# Refining a minibinder against a bacterial UBC core domain protein

The target was a bacterial protein containing a UBC core domain, the fold familiar from ubiquitin-conjugating enzymes.

Target sequence: MATPQEIRLIRLKNDHSEMVNLRGNIIQWKPIKGDPPYIEAYELTVKVKTIINSMPSYRDEHIISLELSEAYPNSPPLINMKTTPPPYHPNWYSNGNWCYGSWDVSESLGNHVIRMIRTLQFDLDITNPDSPANSDAKDWFVRKRSSNLFPCDSTTLPDPTKSKFTVQPKSKKKFQIE

Our starting point was a 73-residue minibinder with two helices.

Starting design: NNYDRPYSEMSREEQIRRLQEYLKELEEVLFELMEELRATTDGAERRKLQEAIELAKKMIKSVKRRIRRLRQQ

Here is the predicted structure of the unmutated complex.
Amino acid sequence: MATPQEIRLIRLKNDHSEMVNLRGNIIQWKPIKGDPPYIEAYELTVKVKTIINSMPSYRDEHIISLELSEAYPNSPPLINMKTTPPPYHPNWYSNGNWCYGSWDVSESLGNHVIRMIRTLQFDLDITNPDSPANSDAKDWFVRKRSSNLFPCDSTTLPDPTKSKFTVQPKSKKKFQIE
Amino acid sequence: NNYDRPYSEMSREEQIRRLQEYLKELEEVLFELMEELRATTDGAERRKLQEAIELAKKMIKSVKRRIRRLRQQ
Repeated sequence: MATPQEIRLIRLKNDHSEMVNLRGNIIQWKPIKGDPPYIEAYELTVKVKTIINSMPSYRDEHIISLELSEAYPNSPPLINMKTTPPPYHPNWYSNGNWCYGSWDVSESLGNHVIRMIRTLQFDLDITNPDSPANSDAKDWFVRKRSSNLFPCDSTTLPDPTKSKFTVQPKSKKKFQIE
Repeated sequence: NNYDRPYSEMSREEQIRRLQEYLKELEEVLFELMEELRATTDGAERRKLQEAIELAKKMIKSVKRRIRRLRQQ
């Protein structure tokens, strides 16, 4: 008989395939809870430049926890920046939690992760100063918006739904030994 | 199970096929949840089944949209 838990397992399996697609020079991860393909927590290492204070100062490597609670996918992924200080950003809480805005199950885990990384880049299409998680960072962002500081990183991000023919091939083409 | 292969080596056709398998799994579970709902009389259990059915429907819609986008590339 079908159960709500079966939906969760089907989703976790698809999530894992998207996380594999994201793996490369910019995004690395390891499972923290559960076994592939049913991973329930990931630790991410993300290599994009972000802003960590109002000077501004920059950081280009971040350890981030991603937890999929028992209520997931009804509840959102829980994303927390473990590297201190947290981003100085309108959409990042001072405790390191990412303010994702709204959650709907139609957003895949891979796209959710990419959207989170775009906030680290201060992508102007998604950085949202309305209802900020950090009011000081919001005030700073608004004052500086015309100052050519944003986005602070222009790295092209992987697509969780597409093969990465040129980034992390298993073939010996670029890295030679397989 | 193709989910264990790195996506970096999959053609677009293989990506669509994998999504179609995911879609099939979701549609089978949706059908089974609807069958279970018809057989269930307890109000709290019925509400849980109805929530799961709505979740599955949203996920199915999302997967169909992803397949359509891949076919249009």

The site centred on the target's first helix, around I7, I10 and N14, with loops nearby carrying V105, S106 and T161. The binder's first helix ran past the target's I10, while its second lay against I7 and V105. All the structures and binding effects here were computed, not measured, and could be mistaken.

Each mutant was built on the best design so far, the current lead, and compared with it.

## L19A and K58Y

We began with a replacement in each binder helix. L19 had grazed the target's N14, and K58 had rested on its V105. With L19A and K58Y, the binder was predicted to grip the target worse. No reliable binding arrangement emerged, so neither the shortened side chain nor the added ring could be singled out.

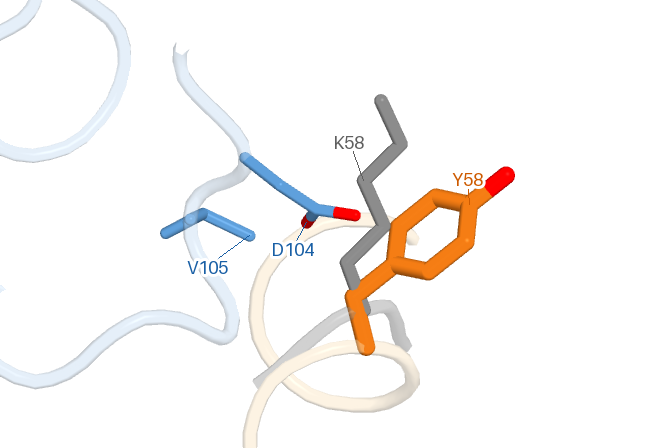
K58Y near the target's D104 and V105, with the old side chain gray, the new one orange and target residues blue. These views use one predicted model apiece and draw its polar contacts as dashes; the text goes by what most predictions agree on, which may be fewer bonds.

## R5K

R5, in the binder's opening loop, had no lasting contact with the target. With lysine there, affinity was expected to stay put. The binder shifted, bringing its V29 against the target's E6, but K5 found no partner. Exchanging positive side chains outside the interface probably mattered little.

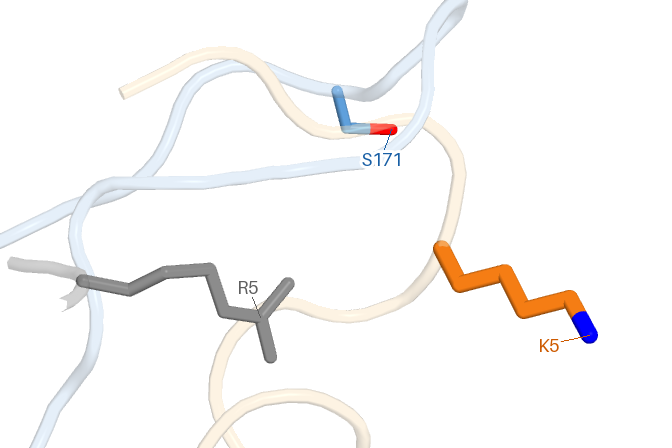
R5K near the target's S171, with the old binder laid onto the new pose.

## Q15I

Q15, in the binder's first helix, had leaned on the target's T161 and K162. Against the target, the Q15I mutant performed far better in the prediction, and it became the current lead.

The binder repositioned, and I15 settled on the target's S163. The binder's S8 backbone gained a hydrogen bond to the target's N21, and its R18 reached the target's S17. Trading a polar amide for a branched hydrocarbon may have favored a better overall seating.

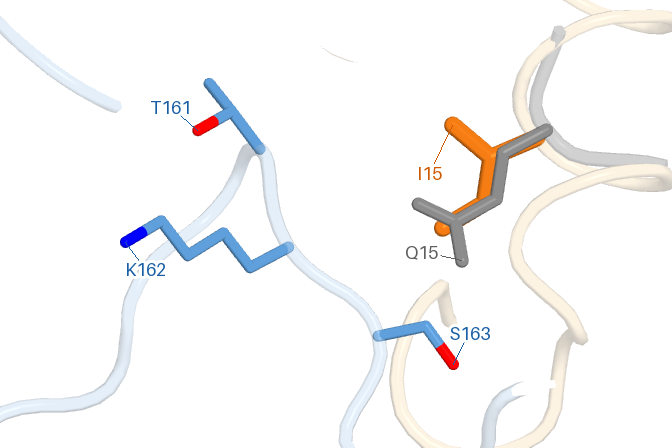
Q15I beside the target's T161, K162 and S163.

## R18E and E25I

In the same helix, R18 had touched the target's S17, while E25 had lain on its I10 and formed a salt bridge with its K13. The R18E and E25I mutant's modelled affinity was far lower than the current lead's. It had no convincing placement on the target. Reversing one charge while removing another may have upset the electrostatics, but the two effects could not be separated.

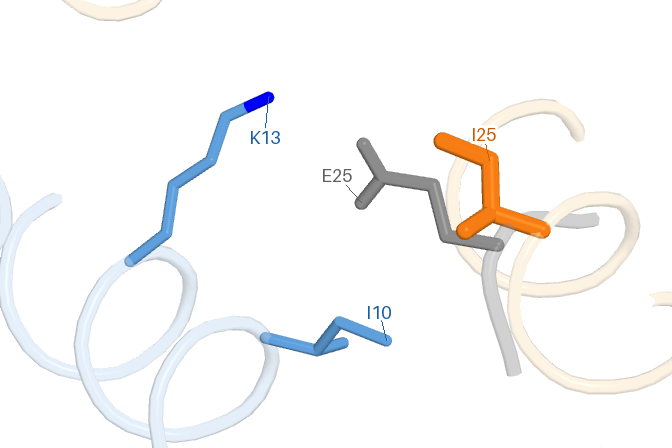
E25I with the target's I10 and K13.

## Y22H and L70A

The binder's Y22 had covered the target's I10 and N14, and L70, late in the second helix, had brushed its T161. With Y22H and L70A, the predicted grip was far worse. H22 kept both partners, A70 had none, and the binder's R18 left the target's S17. A smaller, more polar ring might have covered the greasy I10 less well, though losing the leucine could also have contributed.

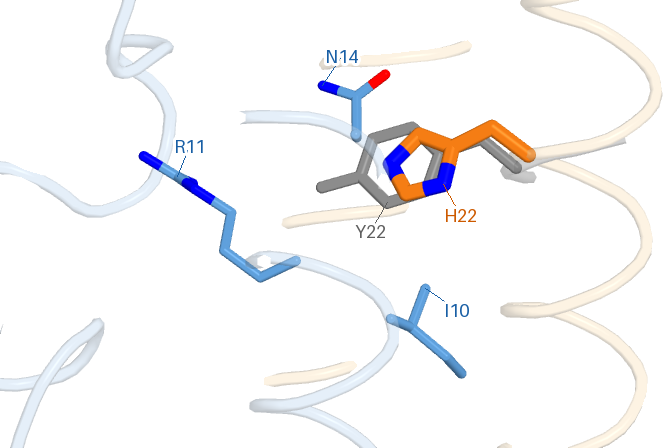
Y22H facing the target's I10, R11 and N14.

## E9Y and L33Y

The binder's loop residue E9 had just reached the target's F165, and L33, in the first helix, had sat on its A2. With tyrosine at both positions, affinity was expected to fall sharply.

Y9 made no stable contact. Y33 met the target's A2 and T3 and hydrogen-bonded to the T3 backbone, while the binder's I15 gained the target's T161 and K162. However, the binder's Y3 left the target's K13, and its Y7 lost both packing and a backbone hydrogen bond with the target's N21. Those loop losses perhaps outweighed the gains.

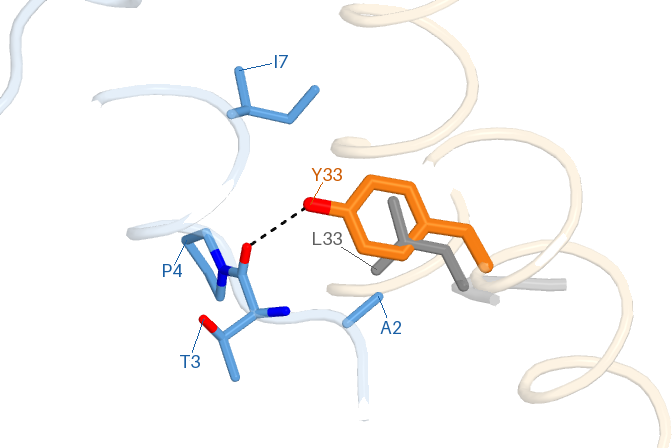
L33Y among the target's A2, T3, P4 and I7.

## R18N and L19Q

These replacements were neighbors in the binder's first helix, where R18 had rested on the target's S17 and L19 had skimmed its N14. The R18N and L19Q mutant was predicted to outperform the current lead, and took its place.

N18 had no steady partner, but Q19 formed a hydrogen bond with the target's N14. The binder's R66 also gained the target's T161, while its Y3 lost the target's K13. An amide plausibly suited asparagine better than leucine had, although neither replacement was tested alone.

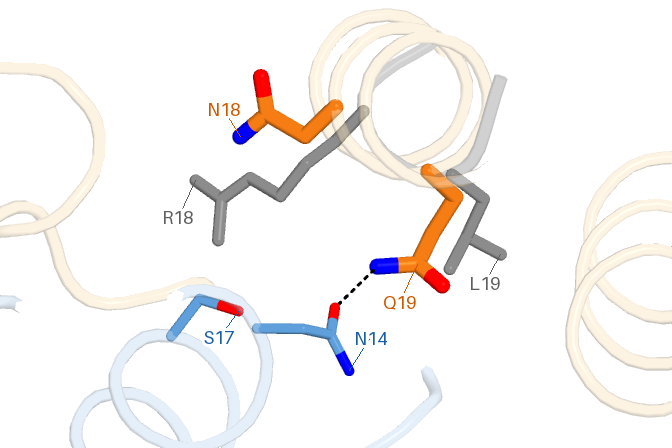
L19Q and R18N beside the target's N14 and S17.

## Y22W

Here the only replacement was at the binder's Y22, which had lain across the target's I10 and N14. The Y22W mutant's computed affinity was far lower than the current lead's. No trustworthy pose was found. Tryptophan's double ring may have been too bulky, suggesting that this spot needed a particular shape as well as aromatic character.

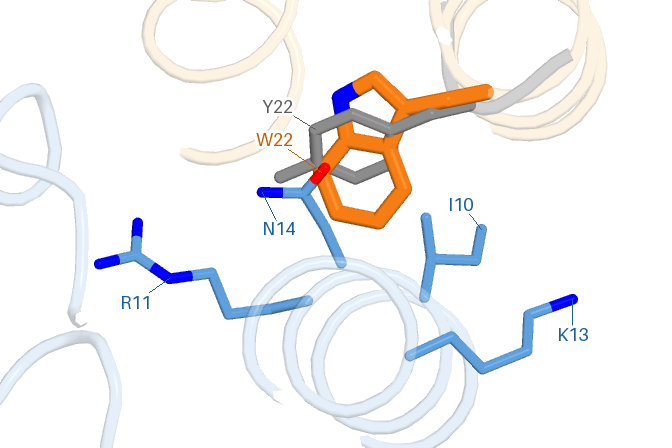
Y22W near the target's I10, R11, K13 and N14.

## L26I and Q73R

L26, in the binder's first helix, had pressed on the target's I10, whereas the terminal Q73 had no regular partner. With L26I and Q73R, the binder gripped worse in the model.

I26 only grazed the target's I10, and R73 remained free. As the binder moved, its A52 gained the target's P4, but its M59 lost the target's V105. Isoleucine branches closer to the backbone than leucine and may have lacked the reach, though it was not tested separately.

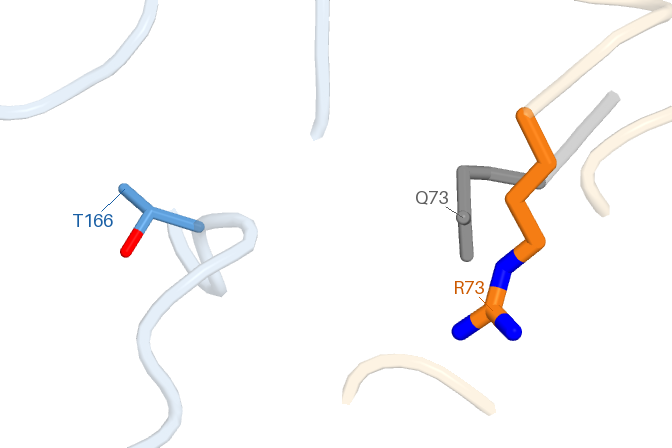
Q73R near the target's T166.

## R5K on the updated lead

By now the binder's R5 lightly touched the target's V20. After replacement with lysine, predicted affinity held about steady. K5 made the same glancing contact, as one might expect from another long, positive side chain.

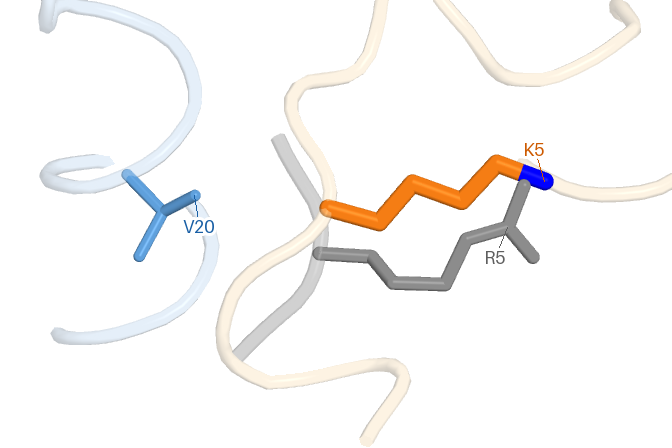
R5K beside the target's V20.

## E25D and M59G

The binder's E25 had touched the target's I10 and paired with its K13. M59, in the second helix, had nestled against the target's I7, R11 and V105. The E25D and M59G mutant performed far worse than the current lead in the prediction.

D25 stayed on I10 without the salt bridge, and G59 lost all the methionine's contacts, although the binder's Y7 gained the target's T161. Glycine was the likelier culprit, since it leaves a cavity and tends to destabilize helices.

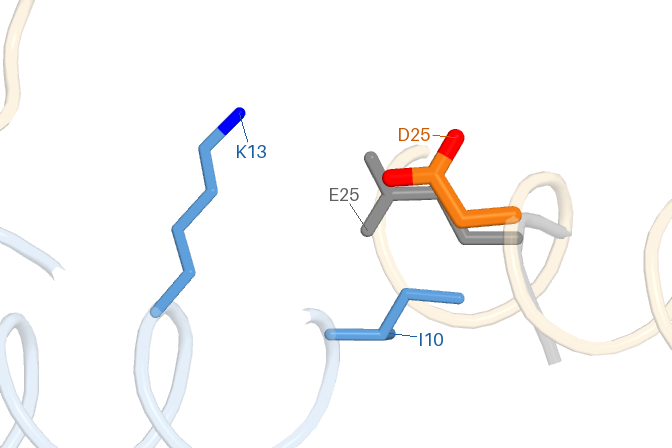
E25D with the target's I10 and K13.

## E25Q and L33F

Again the binder's E25 had engaged the target's I10 and K13, while L33 had rested on its A2. The E25Q and L33F mutant's modelled affinity was about the same as the current lead's, so it was not kept.

Q25 retained I10 but lost the salt bridge. F33 spread over the target's A2, T3 and I7, and the binder's Y7 gained the target's P160 and T161. Either the extra packing offset the lost charge pair, or neither mattered much.

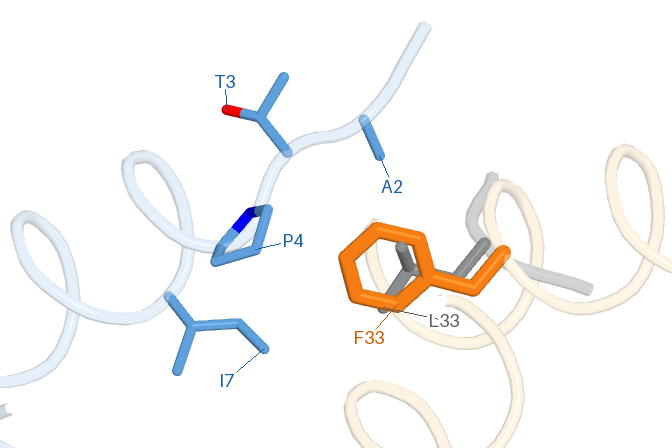
L33F among the target's A2, T3, P4 and I7.

## Y3S and D4E

In the binder's opening loop, Y3 had brushed the target's H16, and D4 its H16 and V20. With Y3S and D4E, the predicted grip was much the same. Neither new residue held a contact, suggesting that those light touches had contributed little.

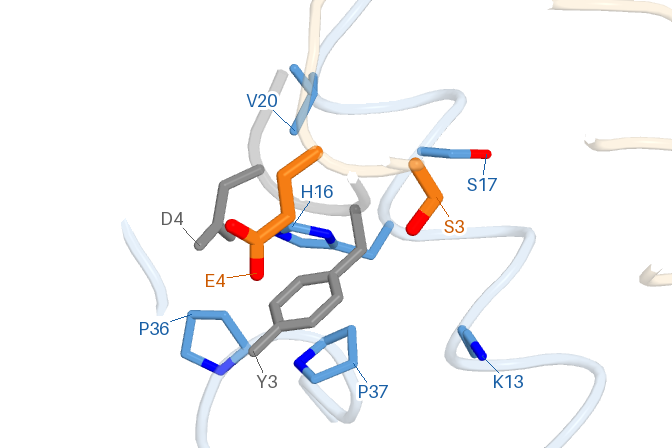
D4E and Y3S near the target's K13, H16, S17 and V20.

## N2Y

N2, at the binder's tip, had no persistent target contact. With tyrosine there, affinity was expected to remain level. Y2 was also unengaged, so its ring presumably had nothing to bury itself against.

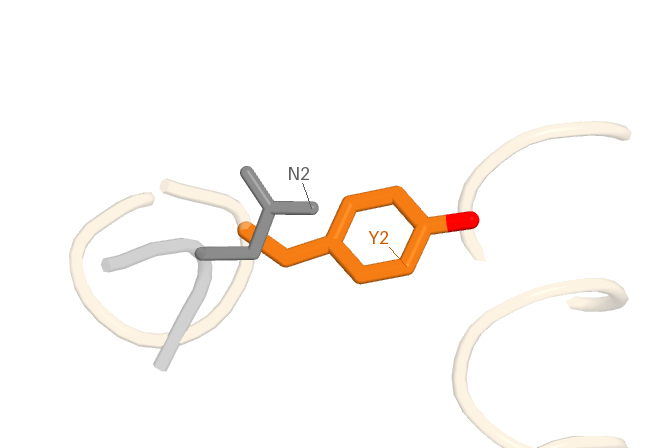
N2Y, with no target residue close enough to be drawn.

## R66A

R66, in the binder's second helix, had formed a salt bridge with the target's E18 and leaned on its T161. The R66A mutant was predicted to perform on par with the current lead. Both contacts vanished and the binder shifted. Salt bridges compete with water, which may explain why this one seemed dispensable.

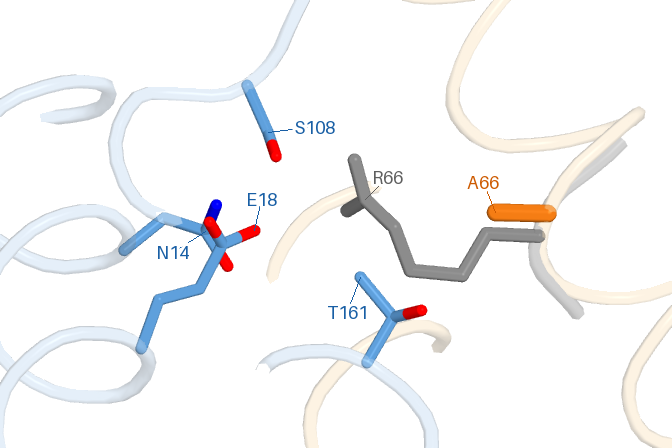
R66A near the target's N14, E18, S108 and T161.

## E25D and E36H

The binder's E25 still met the target's I10 and K13, and E36, farther along the helix, had only skimmed its M1 and A2. The E25D and E36H mutant's computed affinity was higher, making it the current lead.

D25 kept I10 and gave up the salt bridge. H36 lay against the target's M1 and hydrogen-bonded to its A2 backbone. The binder shifted so that its L33, A39 and A52 gained the target's I7, M1 and P4, respectively, while its V29 left the target's I7.

Histidine, offering a flat ring and hydrogen-bonding nitrogens, probably anchored the start of the target's chain, though it was never tried alone. This result also pointed toward M59G as the cause of the earlier drop with E25D.

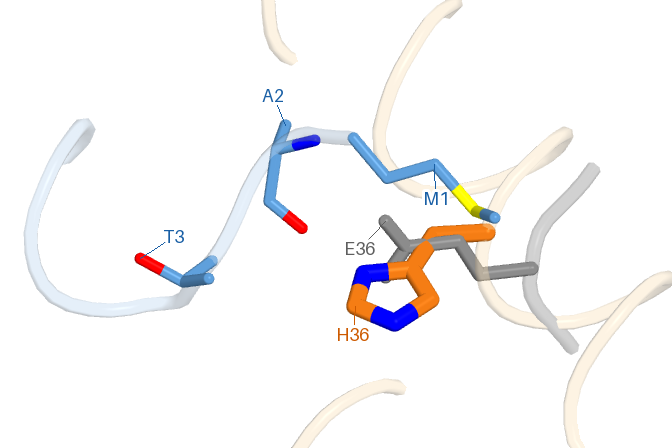
E36H beside the target's M1, A2 and T3.

## N2Y and R5K

Neither N2 nor R5 in the binder's loop had a lasting partner at this stage. With N2Y and R5K together, the modelled grip was about unchanged. Both positions stayed free, which likely explained the result. Elsewhere, the binder's V29 met the target's E6, and its E32 no longer sat close to that like charge.

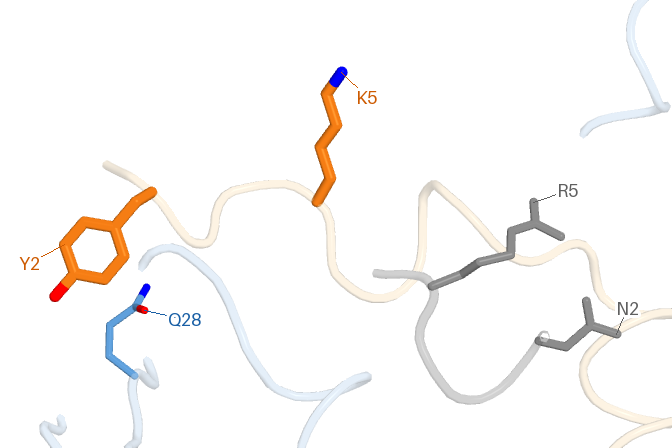
R5K and N2Y near the target's Q28, with the old binder laid onto the new pose.

## V29A

V29, in the binder's first helix, had rested on the target's I10. With alanine there, affinity was predicted to stay roughly where it was. A29 only brushed the target's A2, I7 and I10, while the binder's S8 and E32 gained the target's K164 and A2, respectively. Neighboring side chains perhaps covered I10 well enough.

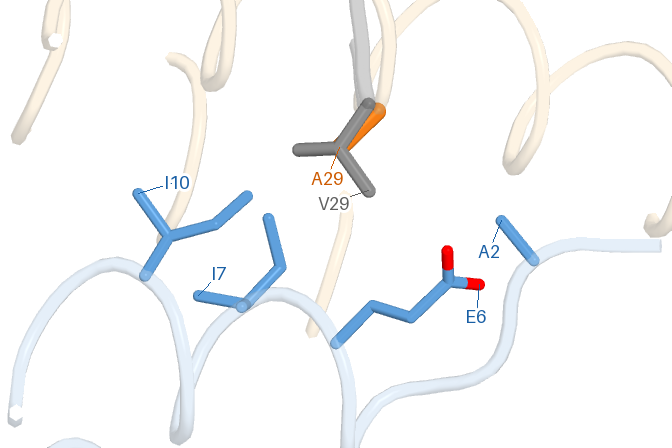
V29A near the target's A2, E6, I7 and I10.

## The resulting design

The best design carried Q15I, R18N, L19Q, E25D and E36H. It was predicted to bind far better than the starting design, with a confidently modelled interface.

Final design: NNYDRPYSEMSREEIIRNQQEYLKDLEEVLFELMEHLRATTDGAERRKLQEAIELAKKMIKSVKRRIRRLRQQ

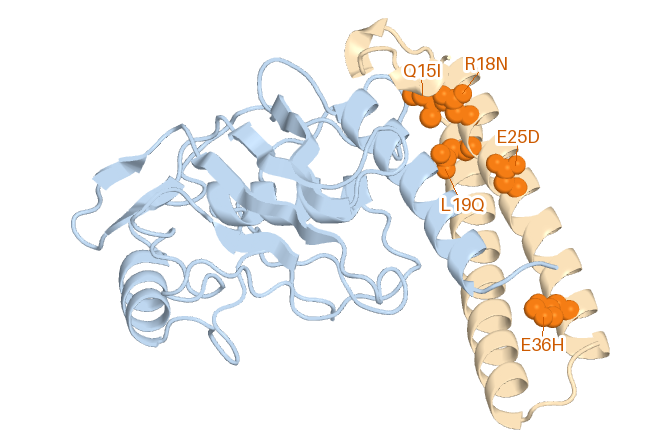
The whole final complex, with the target pale blue, the binder pale orange and side chains that differ from the start as orange spheres.

## What this target wanted

The predictions favored a largely nonpolar core, with the binder's Y22 and L26 over the target's I10, and its M59 against the target's I7, R11 and V105. The binder's L33, L55 and K58 extended that surface, and its Y7 lay on the target's N21, L22 and P158. Isoleucine was strongly favored over glutamine at binder position 15, although it had no clear contact in the final model.

Around that core, the predictions favored designs with an amide at binder position 19 for the target's N14, and histidine at 36 for the target's M1 and A2. The binder's S62 supplied another hydrogen bond, to the target's S106 backbone. Salt bridges from binder positions 25 and 66 appeared optional, position 29 tolerated alanine, and the replacements tried at positions 2 to 5 changed little.

The clearest thing to avoid was tryptophan at binder position 22. Histidine there, isoleucine at 26 and glycine at 59 were also suspect, as were the pairs L19A with K58Y, R18E with E25I, and E9Y with L33Y, though all that evidence came from double mutants.